# Side-chain changes in a minibinder against ester cyclase

The target was ester cyclase.

Target sequence: MNAEYNKKLVADMYVALNTKNLDAHDKYWHQDMIWHGPPGFGDIHGLENFKEQVMKPFYAAFPDYYVENDIVVANDTWVSATGYLTGTHKGTYLDIEPTDKLIKMQFSDFWLVKDGKFSENFVMVDNYSVLKQMGITFK

Starting minibinder sequence: GESFDLEFDLTDSKEGRAQRDKFRRILMRAIMHAMQEEGEEGMRDLVRAAQKNPDLMKMFEQQMARWGLLAFLQKLVKEVNN

Structure prediction before any mutation:
């Protein structure tokens, strides 16, 4: 696919993500996709595992989350984006019980595109900043 | 501190996952207490205790990595082992 298609694919996937409808993602991801999580989260194989182990807990933790990109770049094979996700901490995240604090989470992702769908995703999130925003501080 | 002489069920069974979640929560509380109340010396004490059980040490490393604190943990490990 070309860069313009891949940028649109990410944009449309983020619109679906903001609706919090798990089944909407079937249009954008290969069923055998691999999610490469930020440090300490490992790899998740398969879209159904990704929905259950990553998306569903995340929606529970931040039911009002909203994501938008700042920078999106692509070529014929890859798309990368950096941006922010905002949400209110209403469920367990990073093993921290809900704090009701507004969280602003910076991310930088890469997606590999095959046959018009995402086959892999590589995630970086500044979780130390998230921990501090939750009120966790060092002595 | 929390006890670190626990047995781990590393299987992906329902019972194994539940046991790991329980120990992870205990470990998380110990880390939080050390970070918030005891500082680096308390964290070094946790490292000394956790190193006695390789499975517990792996869980400690994973939790610190998730929080973006793995490099800090690695520094403490060097200090304890010197």
């Amino acid at each position: 696919m070309n860069a313009e298609y891949n940028k649109k694919l990410v944009a449309d996937m983020y619109v679906a993500l903001n609706t919090k409808n798990l089944d909407a993602h079937d249009k954008y991801w290969h069923q055998d996709m691999i999610w490469h999580g930020p440090p300490g989260f490992g790899d998740i194989h398969g879209l159904e595992n990704f929905k259950e182990q990553v998306m569903k807990p995340f929606y529970a933790a931040f039911p009002d989350y909203y994501v938008e990109n700042d920078i999106v770049v692509a070529n014929d094979t890859w798309v990368s984006a950096t941006g922010y996700l905002t949400g209110t901490h209403k469920g367990t995240y990073l093993d921290i019980e809900p704090t009701d604090k507004l969280i602003k989470m910076q991310f930088s992702d890469f997606w590999l595109v095959k046959d018009g769908k995402f086959s892999e995703n590589f995630v970086m999130v500044d979780n130390y900043s998230v921990l501090k925003q939750m009120g966790i501080t060092f002595k | 501190g929390e006890s670190f002489d626990l047995e781990f069920d590393l299987t992906d069974s329902k019972e194994g996952r539940a046991q790991r979640d329980k120990f992870r929560r205990i470990l998380m509380r110990a880390i939080m207490h050390a970070m918030q109340e005891e500082g680096e010396e308390g964290m070094r004490d946790l490292v000394r205790a956790a190193q006695k059980n390789p499975d517990l040490m792996k869980m400690f490393e994973q939790q610190m990595a998730r929080w973006g604190l793995l490099a800090f943990l690695q520094k403490l490990v060097k200090e304890v082992n010197n």

All structures and binding effects described here were predicted by computer, not measured in a laboratory.

## A binder loop and the contacts around target Ile136

The first round made the binder mutation p.Asn53Ser, at a loop residue with no stable target contact. Basically, it moved predicted binding neither up nor down. Serine made no lasting contact either, which probably explained the indifference, and the starting design remained the running best.

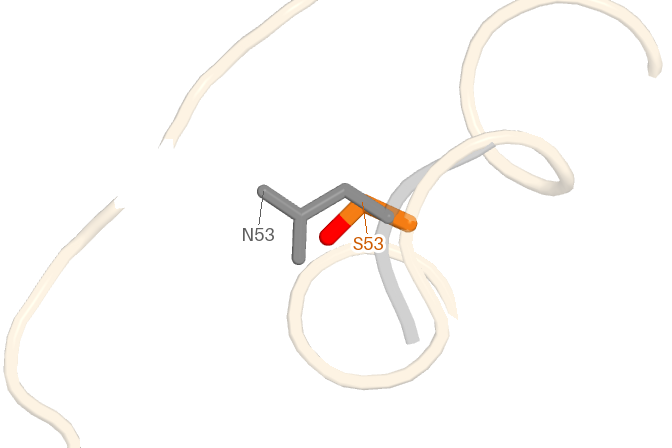
The site of p.Asn53Ser, with the old side chain gray and the new one orange; target residues, blue in close-ups, are too distant to appear here. The close-ups each come from a single predicted structure, whose polar contacts are dashed; a bond that most other predictions lack is treated as absent in the text.

Next came p.Met32Gly in helix 1, where methionine had rested against target Ile136. The computed binding call was a large loss. No reliable bound arrangement emerged. Glycine has no side chain and favors helices poorly, so it may have both uncovered Ile136 and loosened the helix.

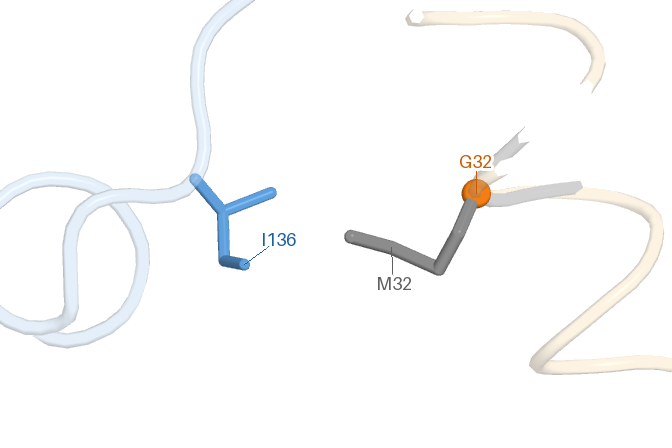
The p.Met32Gly variant laid onto the earlier pose, beside target Ile136.

In p.Met32Val/p.Phe72Val, the same methionine changed along with a helix 4 phenylalanine that lay against target Phe138. This variant was predicted to bind better than the running best, and replaced it. Val32 still met target Ile136, Val72 only grazed target Phe138, and binder Gln36 gained a hydrogen bond to the backbone of target Gly135. Smaller hydrophobic side chains may have let the surfaces settle together, though neither mutation could be credited alone.

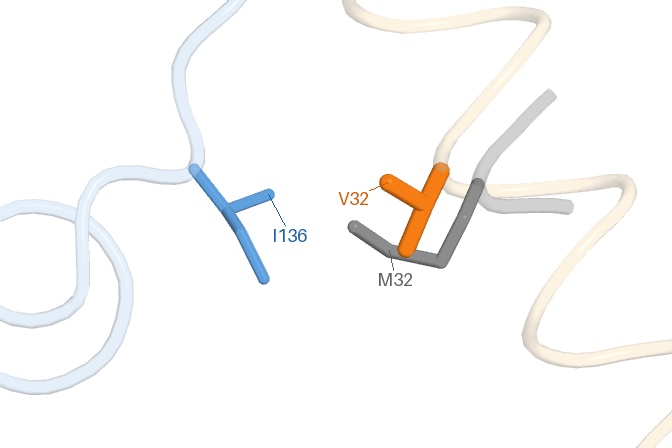
The p.Met32Val mutation beside target Ile136.

The p.Arg24Asn/p.Met35Ile/p.Gln36Thr round altered helix 1. Binder Arg24 had formed a salt bridge with target Asp95, and Gln36 had bonded to target Gly135. Binder Met35 had touched target Ile136 and Phe138 while sharing a backbone hydrogen bond with Lys139. With these mutations, the complex was expected to form far less readily. The variant had no dependable pose. Losing the charge pair or adding β-branched residues to a helix could each have contributed.

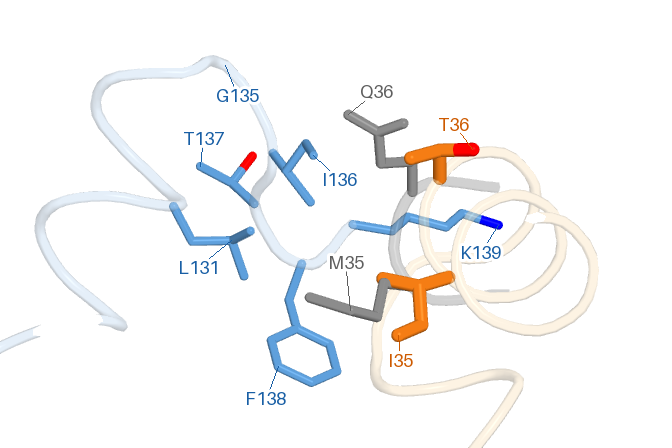
The p.Met35Ile/p.Gln36Thr mutations laid onto the earlier pose, near target Gly135, Ile136, Phe138 and Lys139.

Through p.Met35Tyr, the binder changed only at the methionine beside target Ile136 and Phe138. Its modelled affinity fell steeply. No convincing complex was found, suggesting that a rigid ring with a polar tip fitted poorly where a flexible, nonpolar chain had lain.

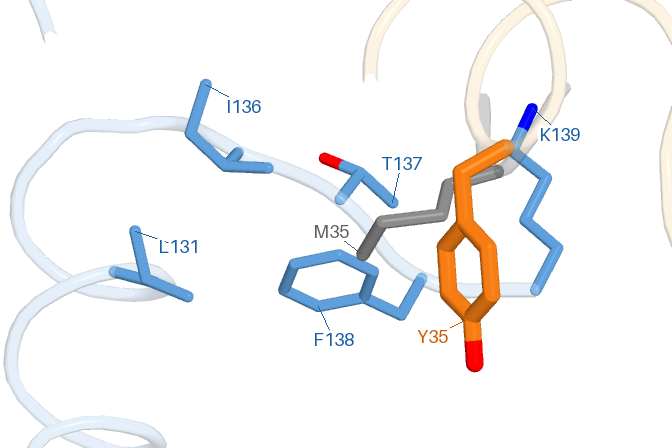
The p.Met35Tyr mutation among target Leu131, Ile136 and Phe138.

## Helix 3 and the region around target Leu94 and Asp95

The following round modelled p.Trp67Ile in helix 3. Tryptophan had leaned on target Leu94 and Leu131 and hydrogen-bonded to the backbones of Leu94 and Tyr128. The mutation appeared to enhance predicted binding and joined the running best. Isoleucine kept both leucine contacts without either hydrogen bond. Binder Arg25, Met28 and Met35 also gained contacts with target Asp95, Ile96 and Leu131, respectively, so removing the bulky ring probably let helix 1 sit more snugly.

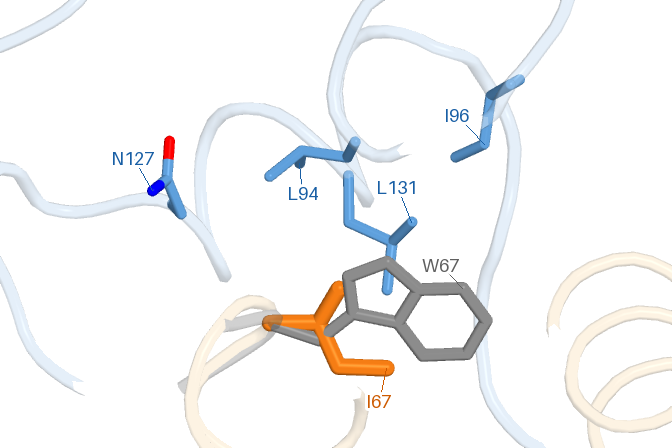
The p.Trp67Ile mutation with target Leu94, Ile96, Asn127 and Leu131.

The p.Arg66Glu mutation reversed a neighboring charge. Arginine had lain along target Gly40 and Phe41, hydrogen-bonded to the Gly40 backbone and paired with Asp95, while its own backbone bonded to target Asn127. In short, the change pushed predicted binding sharply downward. The binder could not be placed with confidence, plausibly because glutamate could not donate the side-chain hydrogen bond and would repel Asp95.

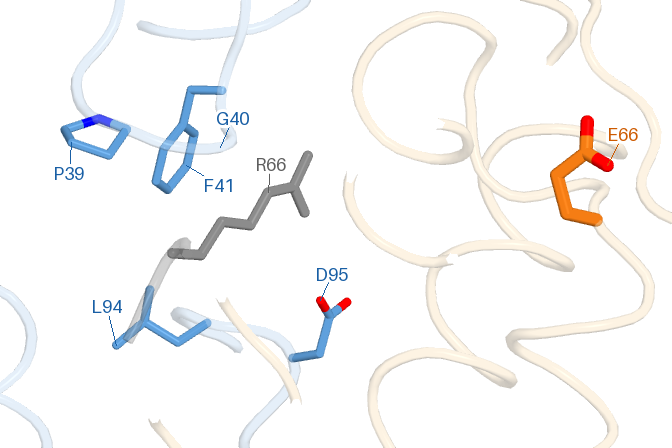
The p.Arg66Glu variant laid onto the earlier pose, near target Gly40, Phe41 and Asp95.

Then came p.Arg24Met/p.Met35Glu/p.Ile67Ala. On the target, the arginine had paired with Asp95, the methionine had covered Leu131, Ile136 and Phe138, and the isoleucine had met Leu94 and Leu131. The predicted verdict was a heavy loss of binding. No trustworthy pose remained. A missing salt bridge, a charge on a hydrophobic patch and reduced packing were all possible causes.

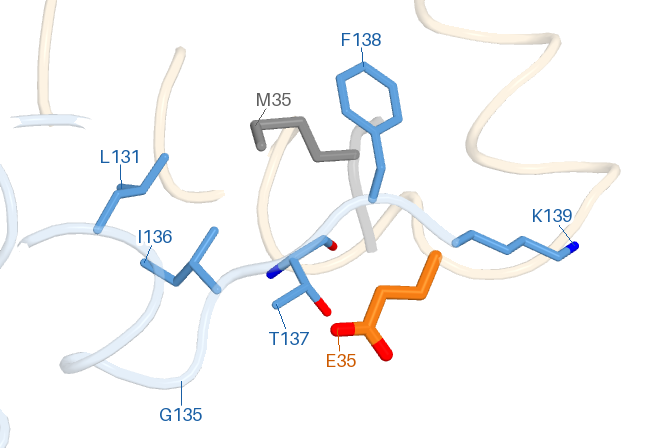
The p.Met35Glu mutation laid onto the earlier pose, among target Leu131, Ile136 and Phe138.

The p.Val32Ala/p.Arg66Asn/p.Leu69Val round shortened the valine on target Ile136, the arginine between target Gly40 and Asp95, and a leucine against target Tyr128 and Phe138. The variant was computed to be a far worse binder than the running best. Its placement was uncertain, perhaps because the shorter side chains no longer reached their partners.

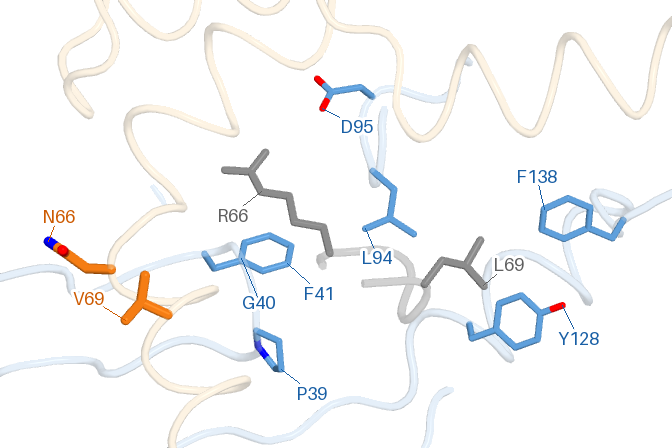
The p.Arg66Asn/p.Leu69Val mutations laid onto the earlier pose, with target Gly40, Asp95, Tyr128 and Phe138.

## Target Tyr128, Phe138 and the Gly40 loop

In p.Glu2Tyr/p.Asp21Lys/p.Leu69Met, two acidic residues without stable target contacts changed together with the helix 4 leucine on target Tyr128 and Phe138. The complex was predicted to form more readily, and all three mutations entered the running best. Binder Tyr2 and Lys21 made no lasting contacts, while Met69 kept both aromatic partners. Binder Met35 lost touch with target Ile136, as did Ile67 with target Leu94. The contacts did not explain the gain, although flexible methionine may have suited the rings.

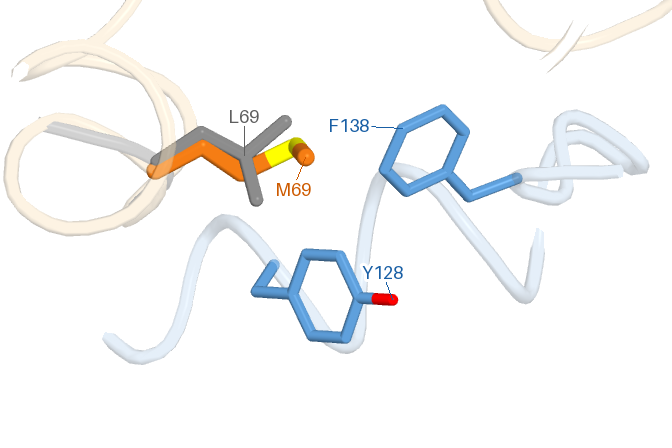
The p.Leu69Met mutation beside target Tyr128 and Phe138.

Through p.Val32Ile/p.Met35Phe/p.Met69Leu, the binder was modified at the valine on target Ile136, the methionine on target Leu131 and Phe138, and the methionine on target Tyr128 and Phe138. Its computed affinity dropped greatly. Ile32 added target Ile96, but Phe35 lost target Leu131 and Leu69 lost target Phe138. Since all three remained hydrophobic, shape was the likely problem.

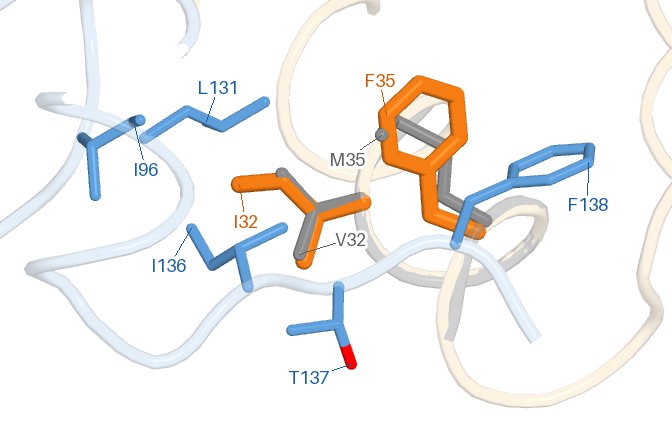
The p.Val32Ile/p.Met35Phe mutations with target Ile96, Leu131, Ile136 and Phe138.

Modelled next was p.Gln63Met/p.Ala65Ser/p.Arg66His in helix 3. The glutamine had hydrogen-bonded to target Asp95, the alanine had rested on target Pro39, and the arginine had linked target Gly40 and Asp95. The combination appeared to impair predicted binding severely. Binder Met63 and Ser65 only brushed the target. His66 met target Phe41 and Leu94 but lost the links to Gly40 and Asp95, and binder Gln62 also lost its Gly40 hydrogen bond. Added packing elsewhere apparently could not replace this polar network.

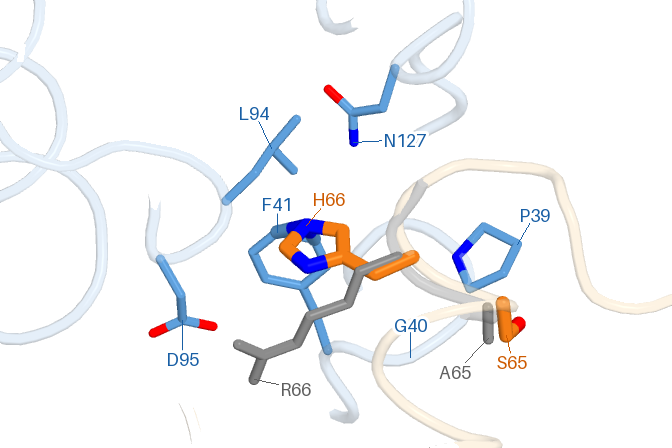
The p.Ala65Ser/p.Arg66His mutations near target Pro39, Gly40, Phe41 and Asp95.

## Helices 1 and 3 against the target loops

The p.Met28Leu mutation changed a helix 1 methionine lying against target Asp95 and Ile96. Put simply, it drove predicted binding far downward. Leucine kept the same partners, so the contacts offered no explanation; its branched shape may have fitted less well.

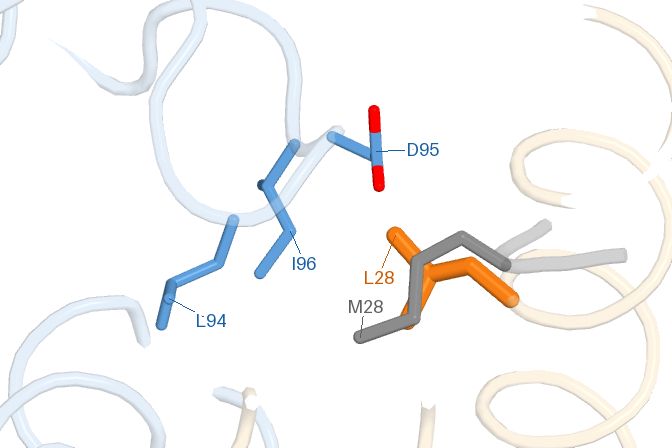
The p.Met28Leu mutation beside target Leu94, Asp95 and Ile96.

With p.Val32Trp, a large aromatic residue replaced the valine touching target Ile136. The modelled binding call was a major loss. Tryptophan still reached Ile136 but found no new partner, suggesting that its bulk was hard to accommodate.

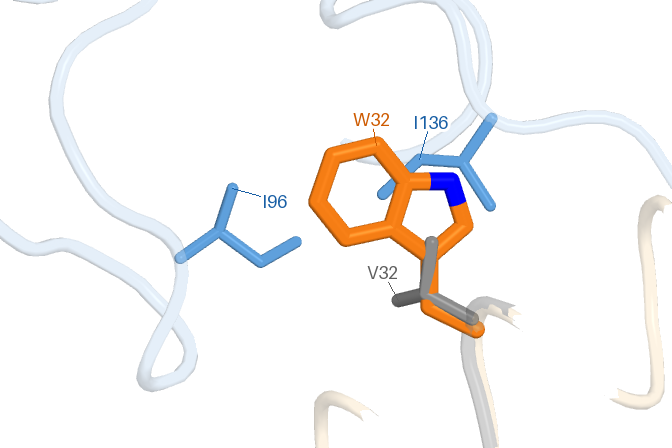
The p.Val32Trp mutation with target Ile96 and Ile136.

The p.Met35Tyr/p.Gln63His/p.Arg66Gln round changed the methionine on target Leu131 and Phe138 and both helix 3 partners of target Asp95. The variant was predicted to bind much worse than the running best. Tyr35 lost target Leu131 and the backbone bond to Lys139, His63 touched target Asp95 without a hydrogen bond, and Gln66 kept target Gly40 and Phe41 but lost Asp95 and Asn127. Binder Gln36, Glu37 and Met43 also shed contacts, so the damage seemed spread across the interface.

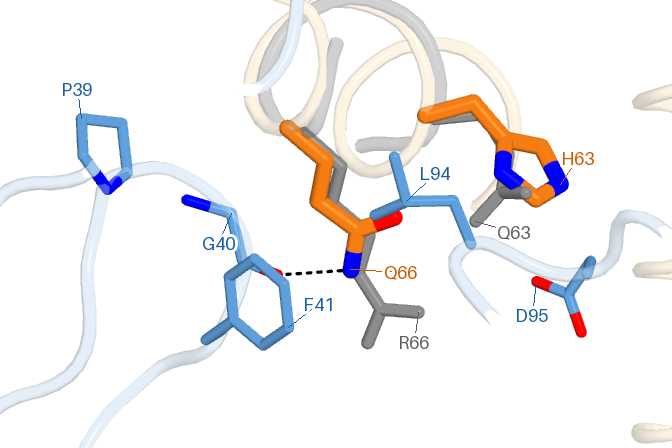
The p.Gln63His/p.Arg66Gln mutations near target Gly40, Phe41 and Asp95.

The p.Met28His round returned to the methionine against target Asp95 and Ile96. After this change, the complex was expected to form much less readily. No credible pose emerged. Taken with the leucine result, this suggested a site suited to a slender, flexible chain.

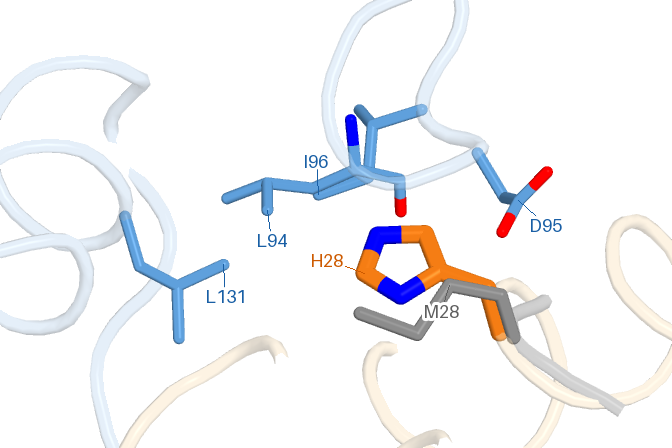
The p.Met28His variant laid onto the earlier pose, near target Leu94, Asp95, Ile96 and Leu131.

Through p.Gln36Tyr, the binder changed at the glutamine that bonded to the backbone of target Gly135 and touched Ile136. Its predicted affinity fell sharply. Tyrosine merely skimmed target Gly135, Thr137 and Lys139, probably because its ring could not place a hydrogen-bond donor where the amide had.

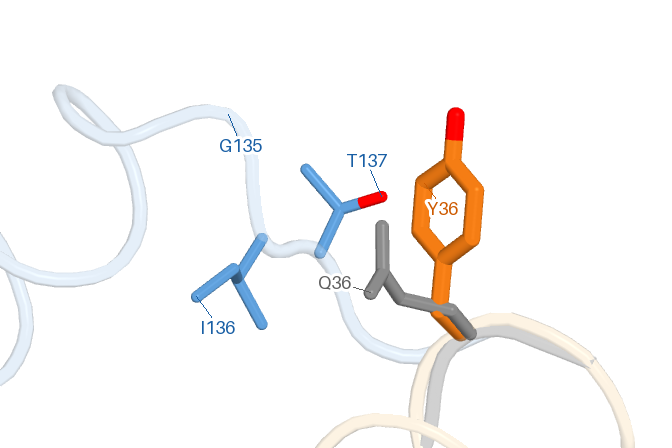
The p.Gln36Tyr mutation beside target Gly135, Ile136 and Thr137.

Another round modelled p.Arg66Trp, at the arginine spanning target Gly40, Phe41 and Asp95. It appeared to weaken computed binding greatly. Tryptophan lay against target Gly40, Phe41 and Leu94, but the salt bridge vanished, as did the Gly40 hydrogen bonds from binder positions 62 and 66. Packing alone seemed unable to stand in for arginine's charge and hydrogen bonding.

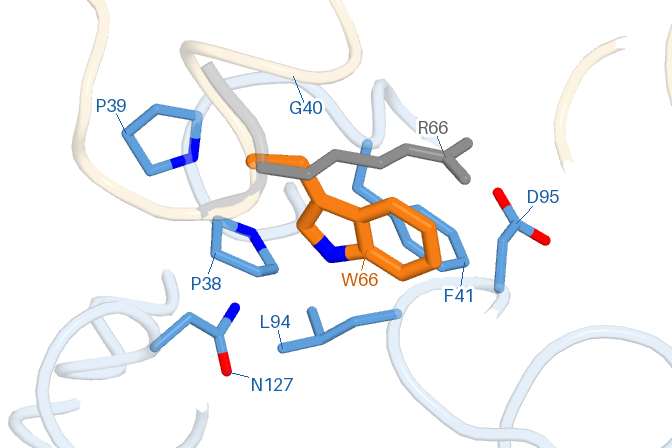
The p.Arg66Trp mutation among target Gly40, Phe41, Leu94 and Asp95.

## The whole interface

The best design carried p.Glu2Tyr/p.Asp21Lys/p.Met32Val/p.Trp67Ile/p.Leu69Met/p.Phe72Val and was predicted to bind far better than the start, with a confidently modelled interface.

Final sequence: GYSFDLEFDLTDSKEGRAQRKKFRRILMRAIVHAMQEEGEEGMRDLVRAAQKNPDLMKMFEQQMARIGMLAVLQKLVKEVNN

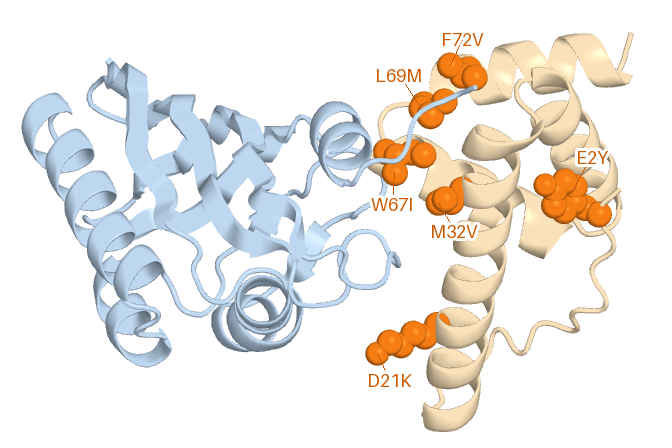
The whole final complex, with the target pale blue, the binder pale orange and the side chains that differ from the start as orange spheres.

Against the target's hydrophobic surface, the predictions favored medium-sized nonpolar binder residues: Met28 on Ile96, Val32 on Ile136, Met35 on Leu131 and Phe138, Ile67 on Leu131, and Met69 on Tyr128 and Phe138. Among the retained mutations, only p.Trp67Ile showed its benefit in isolation.

They also favored keeping the polar links. Binder Arg66 joined target Gly40 to Asp95, and binder Gln36 reached the backbone of target Gly135. Binder Arg24 and Gln63 also engaged Asp95, though neither was varied alone.

The predictions disfavored every tested replacement of binder Arg66, glycine or tryptophan at position 32, leucine or histidine at 28, and tyrosine at 35 or 36. Overall, they preferred a close fit with these polar links intact over added aromatic bulk at the interface.